Mutating a minibinder against the glycerol operon regulatory protein

The target is the glycerol operon regulatory protein from Mycobacteriaceae.

Target sequence: MLNTIDRTGRVLNLFTAEAPEWGVTAVAAALGLPKSTTFDILTSLAEIGLLQQTSGDRYRLGWRLLAISRRLMSSSCFNAHTHHTVTGLAKHLSATVTIGAWDGQGVVCIASGSASRTPPVLTEGTHLSGHASALGKLLMAQLSWAKVQERIDRYGLPALTANTVGDADGFRTQLSNVHQRGFAIEHGEAVIGHSCIAVGLYECERRMIAALSICTPSTTMRARQDEYVRIAQRTARTLLQHDASPKRQPPYCAT

Starting binder sequence: MDGLSDTELFELAIEQHAKKMRKIERARKNGDPEEVARAQRLAKEAQKAYEEGRFREALRILEQI

The predicted pose of the binder on its target:
Amino acid sequence: MLNTIDRTGRVLNLFTAEAPEWGVTAVAAALGLPKSTTFDILTSLAEIGLLQQTSGDRYRLGWRLLAISRRLMSSSCFNAHTHHTVTGLAKHLSATVTIGAWDGQGVVCIASGSASRTPPVLTEGTHLSGHASALGKLLMAQLSWAKVQERIDRYGLPALTANTVGDADGFRTQLSNVHQRGFAIEHGEAVIGHSCIAVGLYECERRMIAALSICTPSTTMRARQDEYVRIAQRTARTLLQHDASPKRQPPYCAT
Amino acid sequence: MDGLSDTELFELAIEQHAKKMRKIERARKNGDPEEVARAQRLAKEAQKAYEEGRFREALRILEQI
């Protein structure tokens, strides 16, 4: 990892809906960097549009990120049909249905729909817990244990509920089971009283590019788990086949 | 008993449980091990009550954390 690229990622991660604007001094303090280095990073990121300067020494995320995000989505397998399928399935099952992908460090929401306000439906770009969510368990089951252990060393396994997996050995066992059976399940690890299953979304050459989850109250999941897994797997198999766009490169296989 | 609907109790229990879990996580590294262990047992008990539909009991248990 190049130091400048690592620092860029750390800077960008400071900007959230809760803390959308930062000054040079605050960024330097947060990252343990000299102010001159921090100033150079912030001004460089603003020059290329990844940040915007809002006043003398204050910054926010820049509008070029919106353009980059739209290019990502327009070149992907995920489109309006994807969103309609997710929201339609959520309504049909009275459940929360989410598609998430691994962004190199965590799970990012691509699409979500819900028939209920609880748990809250996610918006595009929202992050989910890696170790507590069924999506995260499925996606991390595709990684080597060495990479998973490295993530545990960096971020830990913070408990979101009393049921959240709290130790590396337990998590390793969960991921092994996910790998063997081909789907993930979690009961009350992310949100109390709710359970989720997740299955892989695959493209050419059987590469998992994302995951699809169904979340319901735990009592419903205990009664209907096998049905939900089959529905999710069927949905996942057909979801990407509907995107035939002859006017552009294939969404994923072009890379 | 505050006259809250089941939906309001449901949402309050989720919010309070998450708040108490964050408190426990902060205390795990620097707190008294016996108090952390007690809080963890109470959180587990509250989650079980919640999952069995006993939302008022879950909230009462969480207040002890």

Every structure and outcome below is computed rather than measured, so treat each as a plausible but untested prediction.

Variant 1. Problem: A13, on the binder's first helix, only grazes the target's I192. Is A13H a gain, a loss, or neutral for predicted binding? Solution: A loss, so the starting design remains the parent sequence. The variant cannot be placed on the target with confidence. A likely reason is that a histidine ring needs more room beside I192 than alanine's methyl group does.

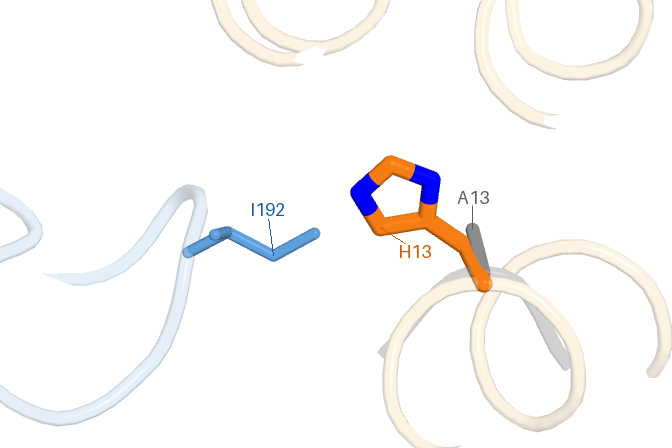
A13H laid onto the parent's pose near target I192, with the old side chain in gray, the new one in orange and the target in blue. Each close-up shows one of several predicted models, with close polar atoms joined by dashes; the discussion ignores those that don't recur across predictions.

Variant 2. Problem: The binder's R28, also on the first helix, makes no lasting contact with the target. Does R28K make this a weaker binder? Solution: No, it is predicted to be a stronger one, and R28K joins the parent sequence. K28 has no stable partner on the target either. Elsewhere, binder Q47 moves its hydrogen bond from the backbone of target N163 to the side chain, stops packing against that residue, and gives up a bond to the backbone of target G188. These changes do not readily explain the gain.

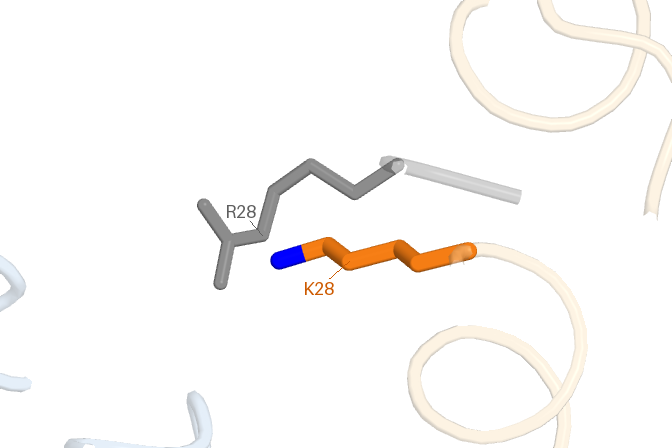
R28K, with no target residue near enough to be drawn.

Variant 3. Problem: Q47, on the binder's second helix, hydrogen bonds to the target's N163 and A162 backbone and rests against its I192. What does Q47E do to affinity? Solution: It lowers predicted affinity sharply, and the parent keeps Q47. No reliable binding arrangement emerges. Glutamate has nearly the same shape as glutamine but adds a negative charge and cannot donate a hydrogen bond, which may be costly in this particular parent sequence.

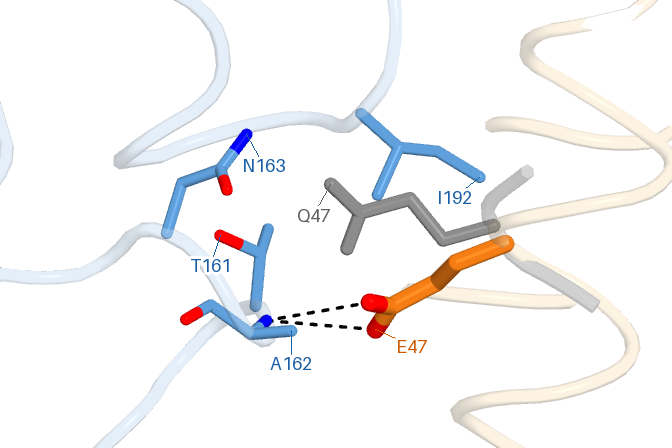
Q47E with target residues T161, A162, N163 and I192.

Variant 4. Problem: The binder's M21, on the first helix, lies against target A159, L160 and T161, while its Y50, on the second, covers target I192 and G193. Suppose M21F and Y50W were both present. Would this become a poorer binder? Solution: Yes, a far poorer one in the prediction, and neither mutation is kept. The variant has no convincing position on the target. Both mutations add rigid aromatic bulk that could crowd the target's loops, but their effects cannot be separated here.

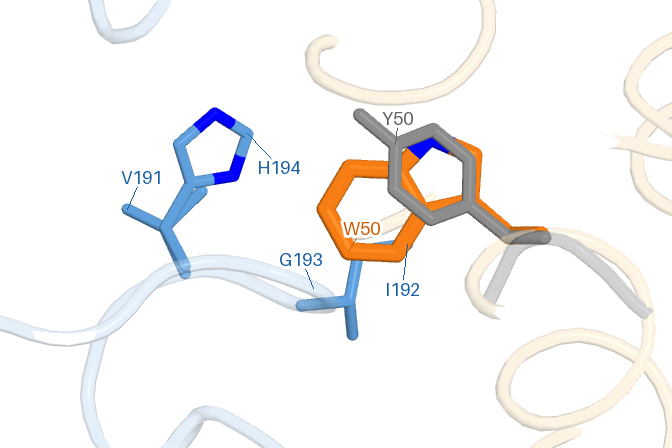
Y50W laid onto the parent's pose, with target residues V191, I192, G193 and H194.

Variant 5. Problem: E25, on the binder's first helix, touches target P158 and A159 and hydrogen bonds to the A159 backbone. Should E25D be labelled a gain, a loss, or neutral? Solution: A large predicted loss, so E25 stays. The modelled complex becomes too uncertain to read. Aspartate keeps the charge but is one carbon shorter, which suggests that reaching this loop takes glutamate's full length.

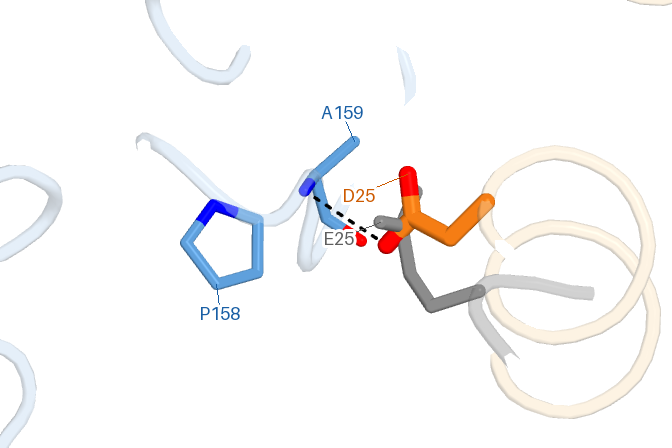
E25D with target residues P158 and A159.

Variant 6. Problem: Binder Q47 uses its amide to bond with target N163 and the A162 backbone, and also touches target I192. Does Q47L weaken binding? Solution: Yes, modelled binding is weaker, and the parent sequence is unchanged. L47 fits against target A162, N163 and I192 but makes neither hydrogen bond. Binder I14 picks up a contact with I192, and binder H17 bonds to the A162 backbone. The loss despite these additions suggests that this loop prefers a polar partner at position 47.

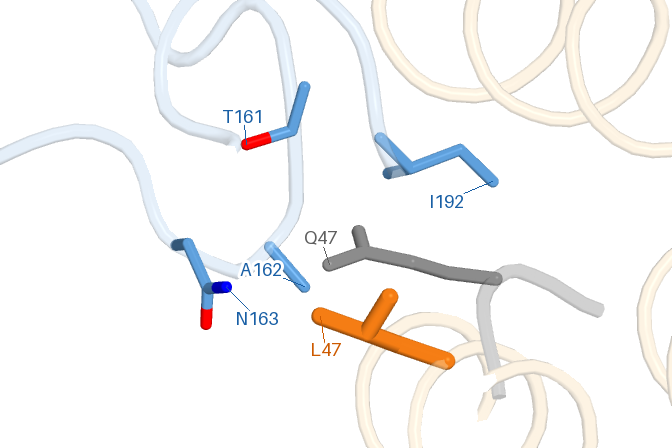
Q47L with target residues T161, A162, N163 and I192.

Variant 7. Problem: The ring of binder Y50 sits against target I192 and G193. What does Y50F do to affinity? Solution: It raises predicted affinity, and Y50F is carried forward. F50 stays on I192, although its contact with G193 drops away, as does the one between binder I14 and target V191. The mutation removes only a hydroxyl group, so this largely nonpolar patch probably suits a plain hydrophobic ring.

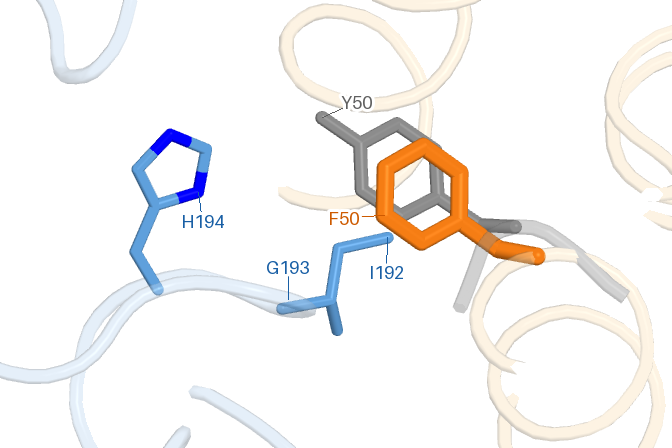
Y50F with target residues I192, G193 and H194.

Variant 8. Problem: Binder E11, on the first helix, lies against target R117 and T118, and binder E51, on the second, just brushes target N163 and G193. Suppose E11Q and E51K were present. Would binding be poorer? Solution: Yes, it is predicted to be much poorer, and both are dropped. The binder no longer settles into a dependable position. Neutralizing E11 may remove an attraction to the positively charged R117, but the charge reversal at position 51 could also be responsible.

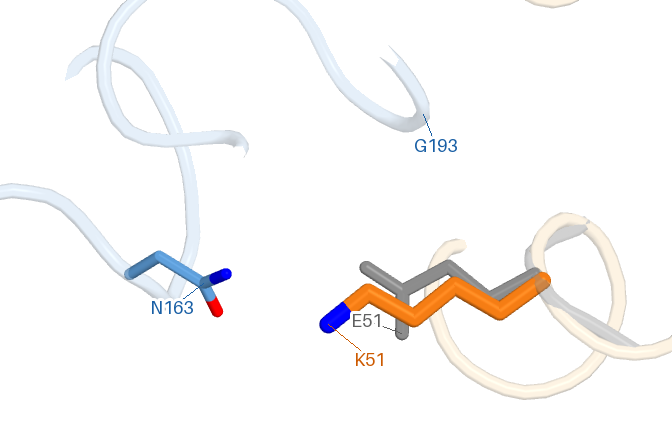
E51K laid onto the parent's pose, with target residues N163 and G193.

Variant 9. Problem: In the parent sequence, E11 still meets target R117 and T118. Is E11Y a gain, a loss, or neutral? Solution: A large loss in computed binding, so E11 remains. There is no trustworthy complex from which to read new contacts. This time position 11 changes alone, and the likely explanation is that a bulky, uncharged ring is a poor substitute for a carboxylate next to arginine.

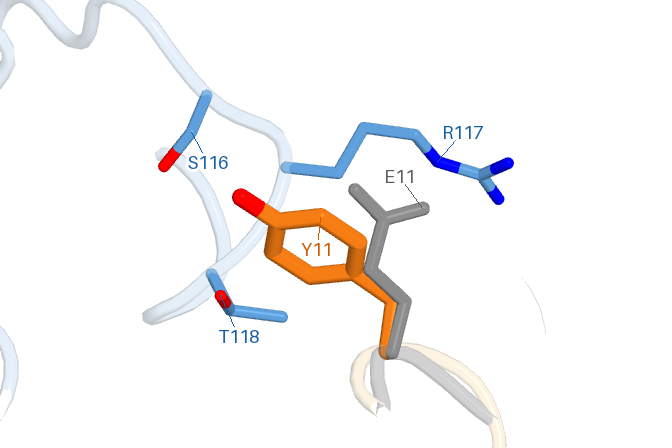
E11Y laid onto the parent's pose, with target residues S116, R117 and T118.

Variant 10. Problem: I14, in the binder's first helix, leans on target T118. Does I14T make this a weaker binder? Solution: No, predicted binding is essentially unchanged, and the parent keeps I14. T14 touches target T118 and H194, and binder F10 gains a contact with target G193. Meanwhile, binder M21 loses target T161, and binder E25 loses both target P158 and its hydrogen bond to the A159 backbone. Gains at one end of the interface may offset losses at the other.

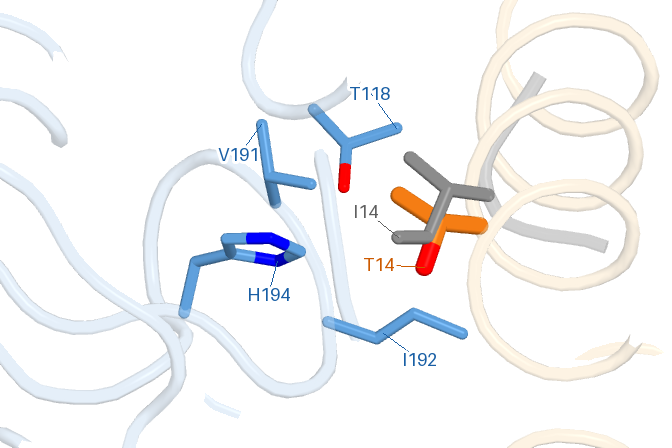
I14T with target residues T118, V191, I192 and H194.

Variant 11. Problem: T7, early in the binder's first helix, has no consistent contact with the target. What does T7D do to affinity? Solution: It is expected to raise it, and T7D enters the parent sequence. D7 makes light contact with target R117, so a second negative charge near that arginine plausibly helps. Binder K44 also gains a hydrogen bond to target N163, while binder Q47 packs against N163 and moves its bond to that residue's backbone. Binder E11 loses contact with target T118.

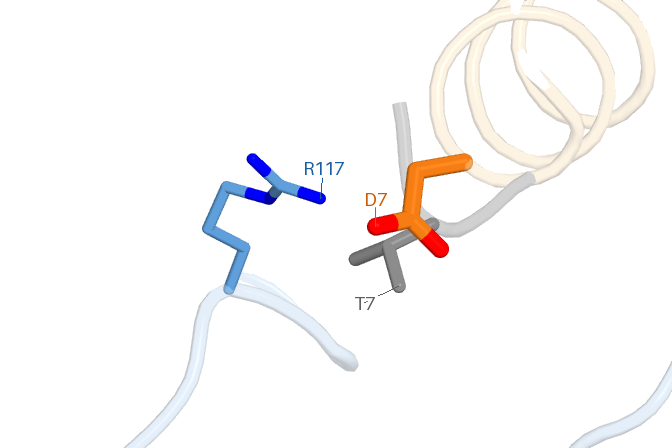
T7D with target residue R117.

Variant 12. Problem: Binder F10, on the first helix, rests on target T118 and H194. Binder Q47 now bonds to the backbone of target A162, N163 and G188, and packs against A162, N163 and I192. Suppose F10Q and Q47E were present. Would this become a poorer binder? Solution: No, a better one by prediction, and both mutations are kept. Q10 only skims T118 and H194, while E47 lies against target T161, A162 and I192 and retains a bond to the A162 backbone. Binder I14 regains target V191, binder K44 loses its bond to N163, and binder E51 leaves target G193. Q47E alone is very damaging in variant 3, so its effect appears to depend on the surrounding sequence. F10Q cannot take sole credit, because Y50F and T7D are now present too.

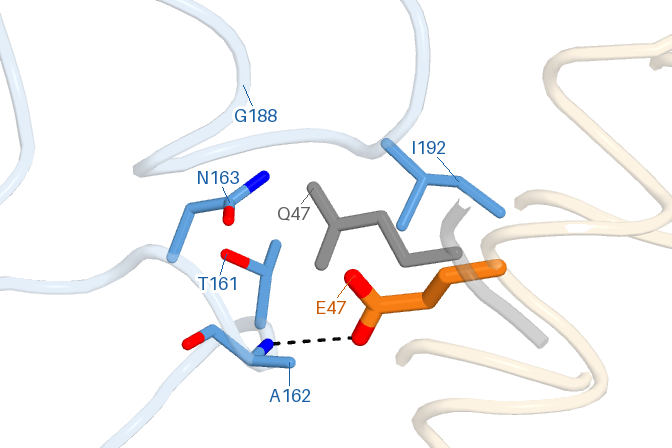
Q47E with target residues T161, A162, N163, G188 and I192.

Variant 13. Problem: Binder I14 now touches target T118 and V191. Does I14S count as a gain, a loss, or neutral? Solution: A predicted loss, so I14 stays. S14 contacts target I192 and hydrogen bonds to its backbone, but the binder shifts. Its E11 loses both packing and a salt bridge with target R117, and its M21 leaves target A159. Since threonine is tolerated here in an earlier parent, serine may lack the branched bulk that keeps the helix seated.

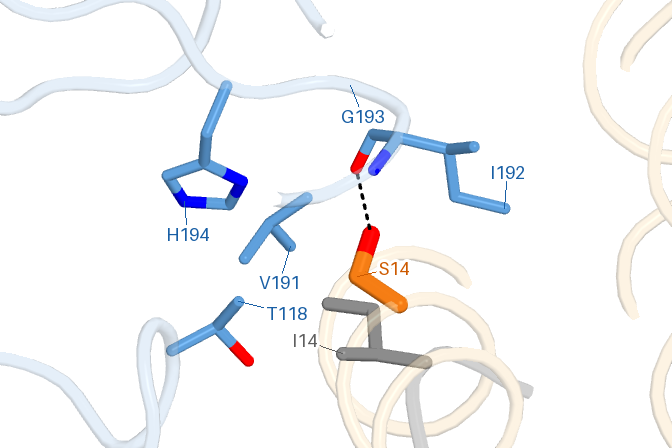
I14S with target residues T118, V191, I192, G193 and H194.

Variant 14. Problem: Binder E47 contacts target T161, A162 and I192 and bonds to the A162 backbone, while binder F50 now covers target I192 and G193. Do E47H and F50Y together weaken binding? Solution: Yes, computed binding is weaker, and neither is adopted. H47 touches target N163 and I192 but lacks the backbone bond, and Y50 extends the ring's contacts to target H194. Either the lost bond or the restored hydroxyl could be at fault, and the latter would agree with variant 7.

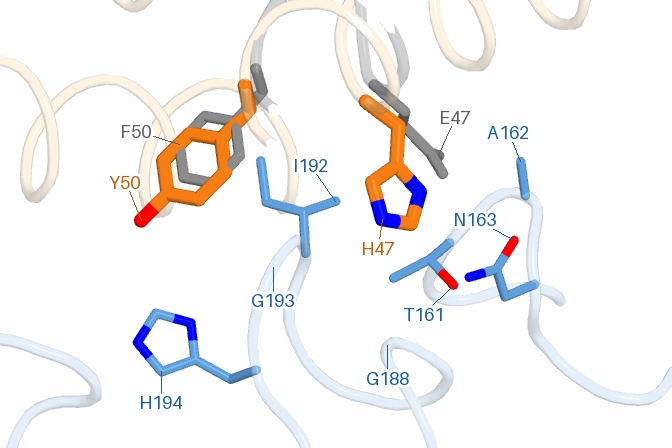
E47H and F50Y with target residues T161, A162, N163, G188, I192, G193 and H194.

Variant 15. Problem: H17, in the middle of the binder's first helix, sits against target T161 and I192. What does H17L do to affinity? Solution: It lowers predicted affinity greatly, so H17 is retained. No well-defined complex forms in the prediction. Histidine spans two target loops here, and its flat, polar ring may fit between them in a way that branched, nonpolar leucine cannot.

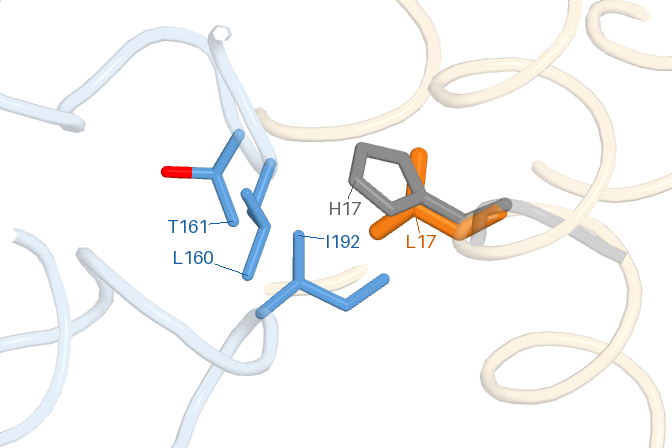
H17L laid onto the parent's pose, with target residues L160, T161 and I192.

The best design overall is variant 12, which carries T7D, F10Q, R28K, Q47E and Y50F. It is predicted to bind far better than the starting design, and its interface is modelled with confidence.

Final binder sequence: MDGLSDDELQELAIEQHAKKMRKIERAKKNGDPEEVARAQRLAKEAEKAFEEGRFREALRILEQI

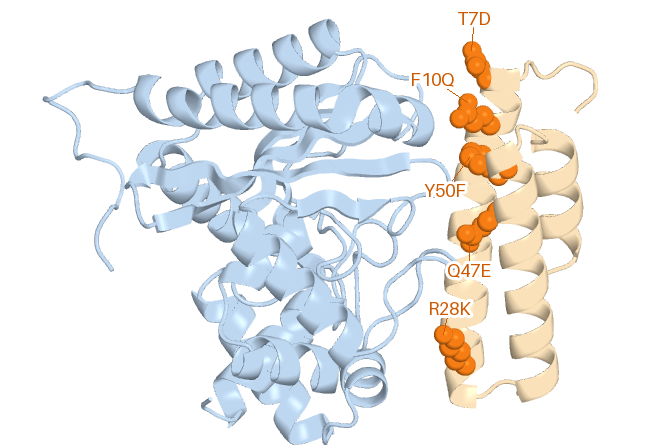
The whole final complex, with the target in pale blue, the binder in pale orange and the side chains that differ from the start as orange spheres.

For this target, the predictions favor a binder that lays two helices across three loops. Facing target R117 and T118, they favor acidic side chains, with binder E11 forming a salt bridge to the arginine and D7 beside it. Along the target loop from P158 to N163, they favor the binder's long E25, its flexible M21, and an H17 ring that also reaches target I192. Binder K44 rests on target A162, and position 47 does best with a side chain that bonds to the A162 backbone, either glutamine or glutamate depending on the rest of the sequence. Against target V191, I192 and G193, the preference is for a branched residue at binder position 14 and phenylalanine at 50.

The predictions argue against histidine at binder position 13, shortening E25, shrinking I14 to serine, replacing E11 with tyrosine, and putting leucine at 17 or 47. They also disfavor larger aromatics at 21 and 50 together, and removing the negative charges at 11 and 51 together. Extra contacts alone are a poor guide, since several variants gain some and still lose predicted affinity.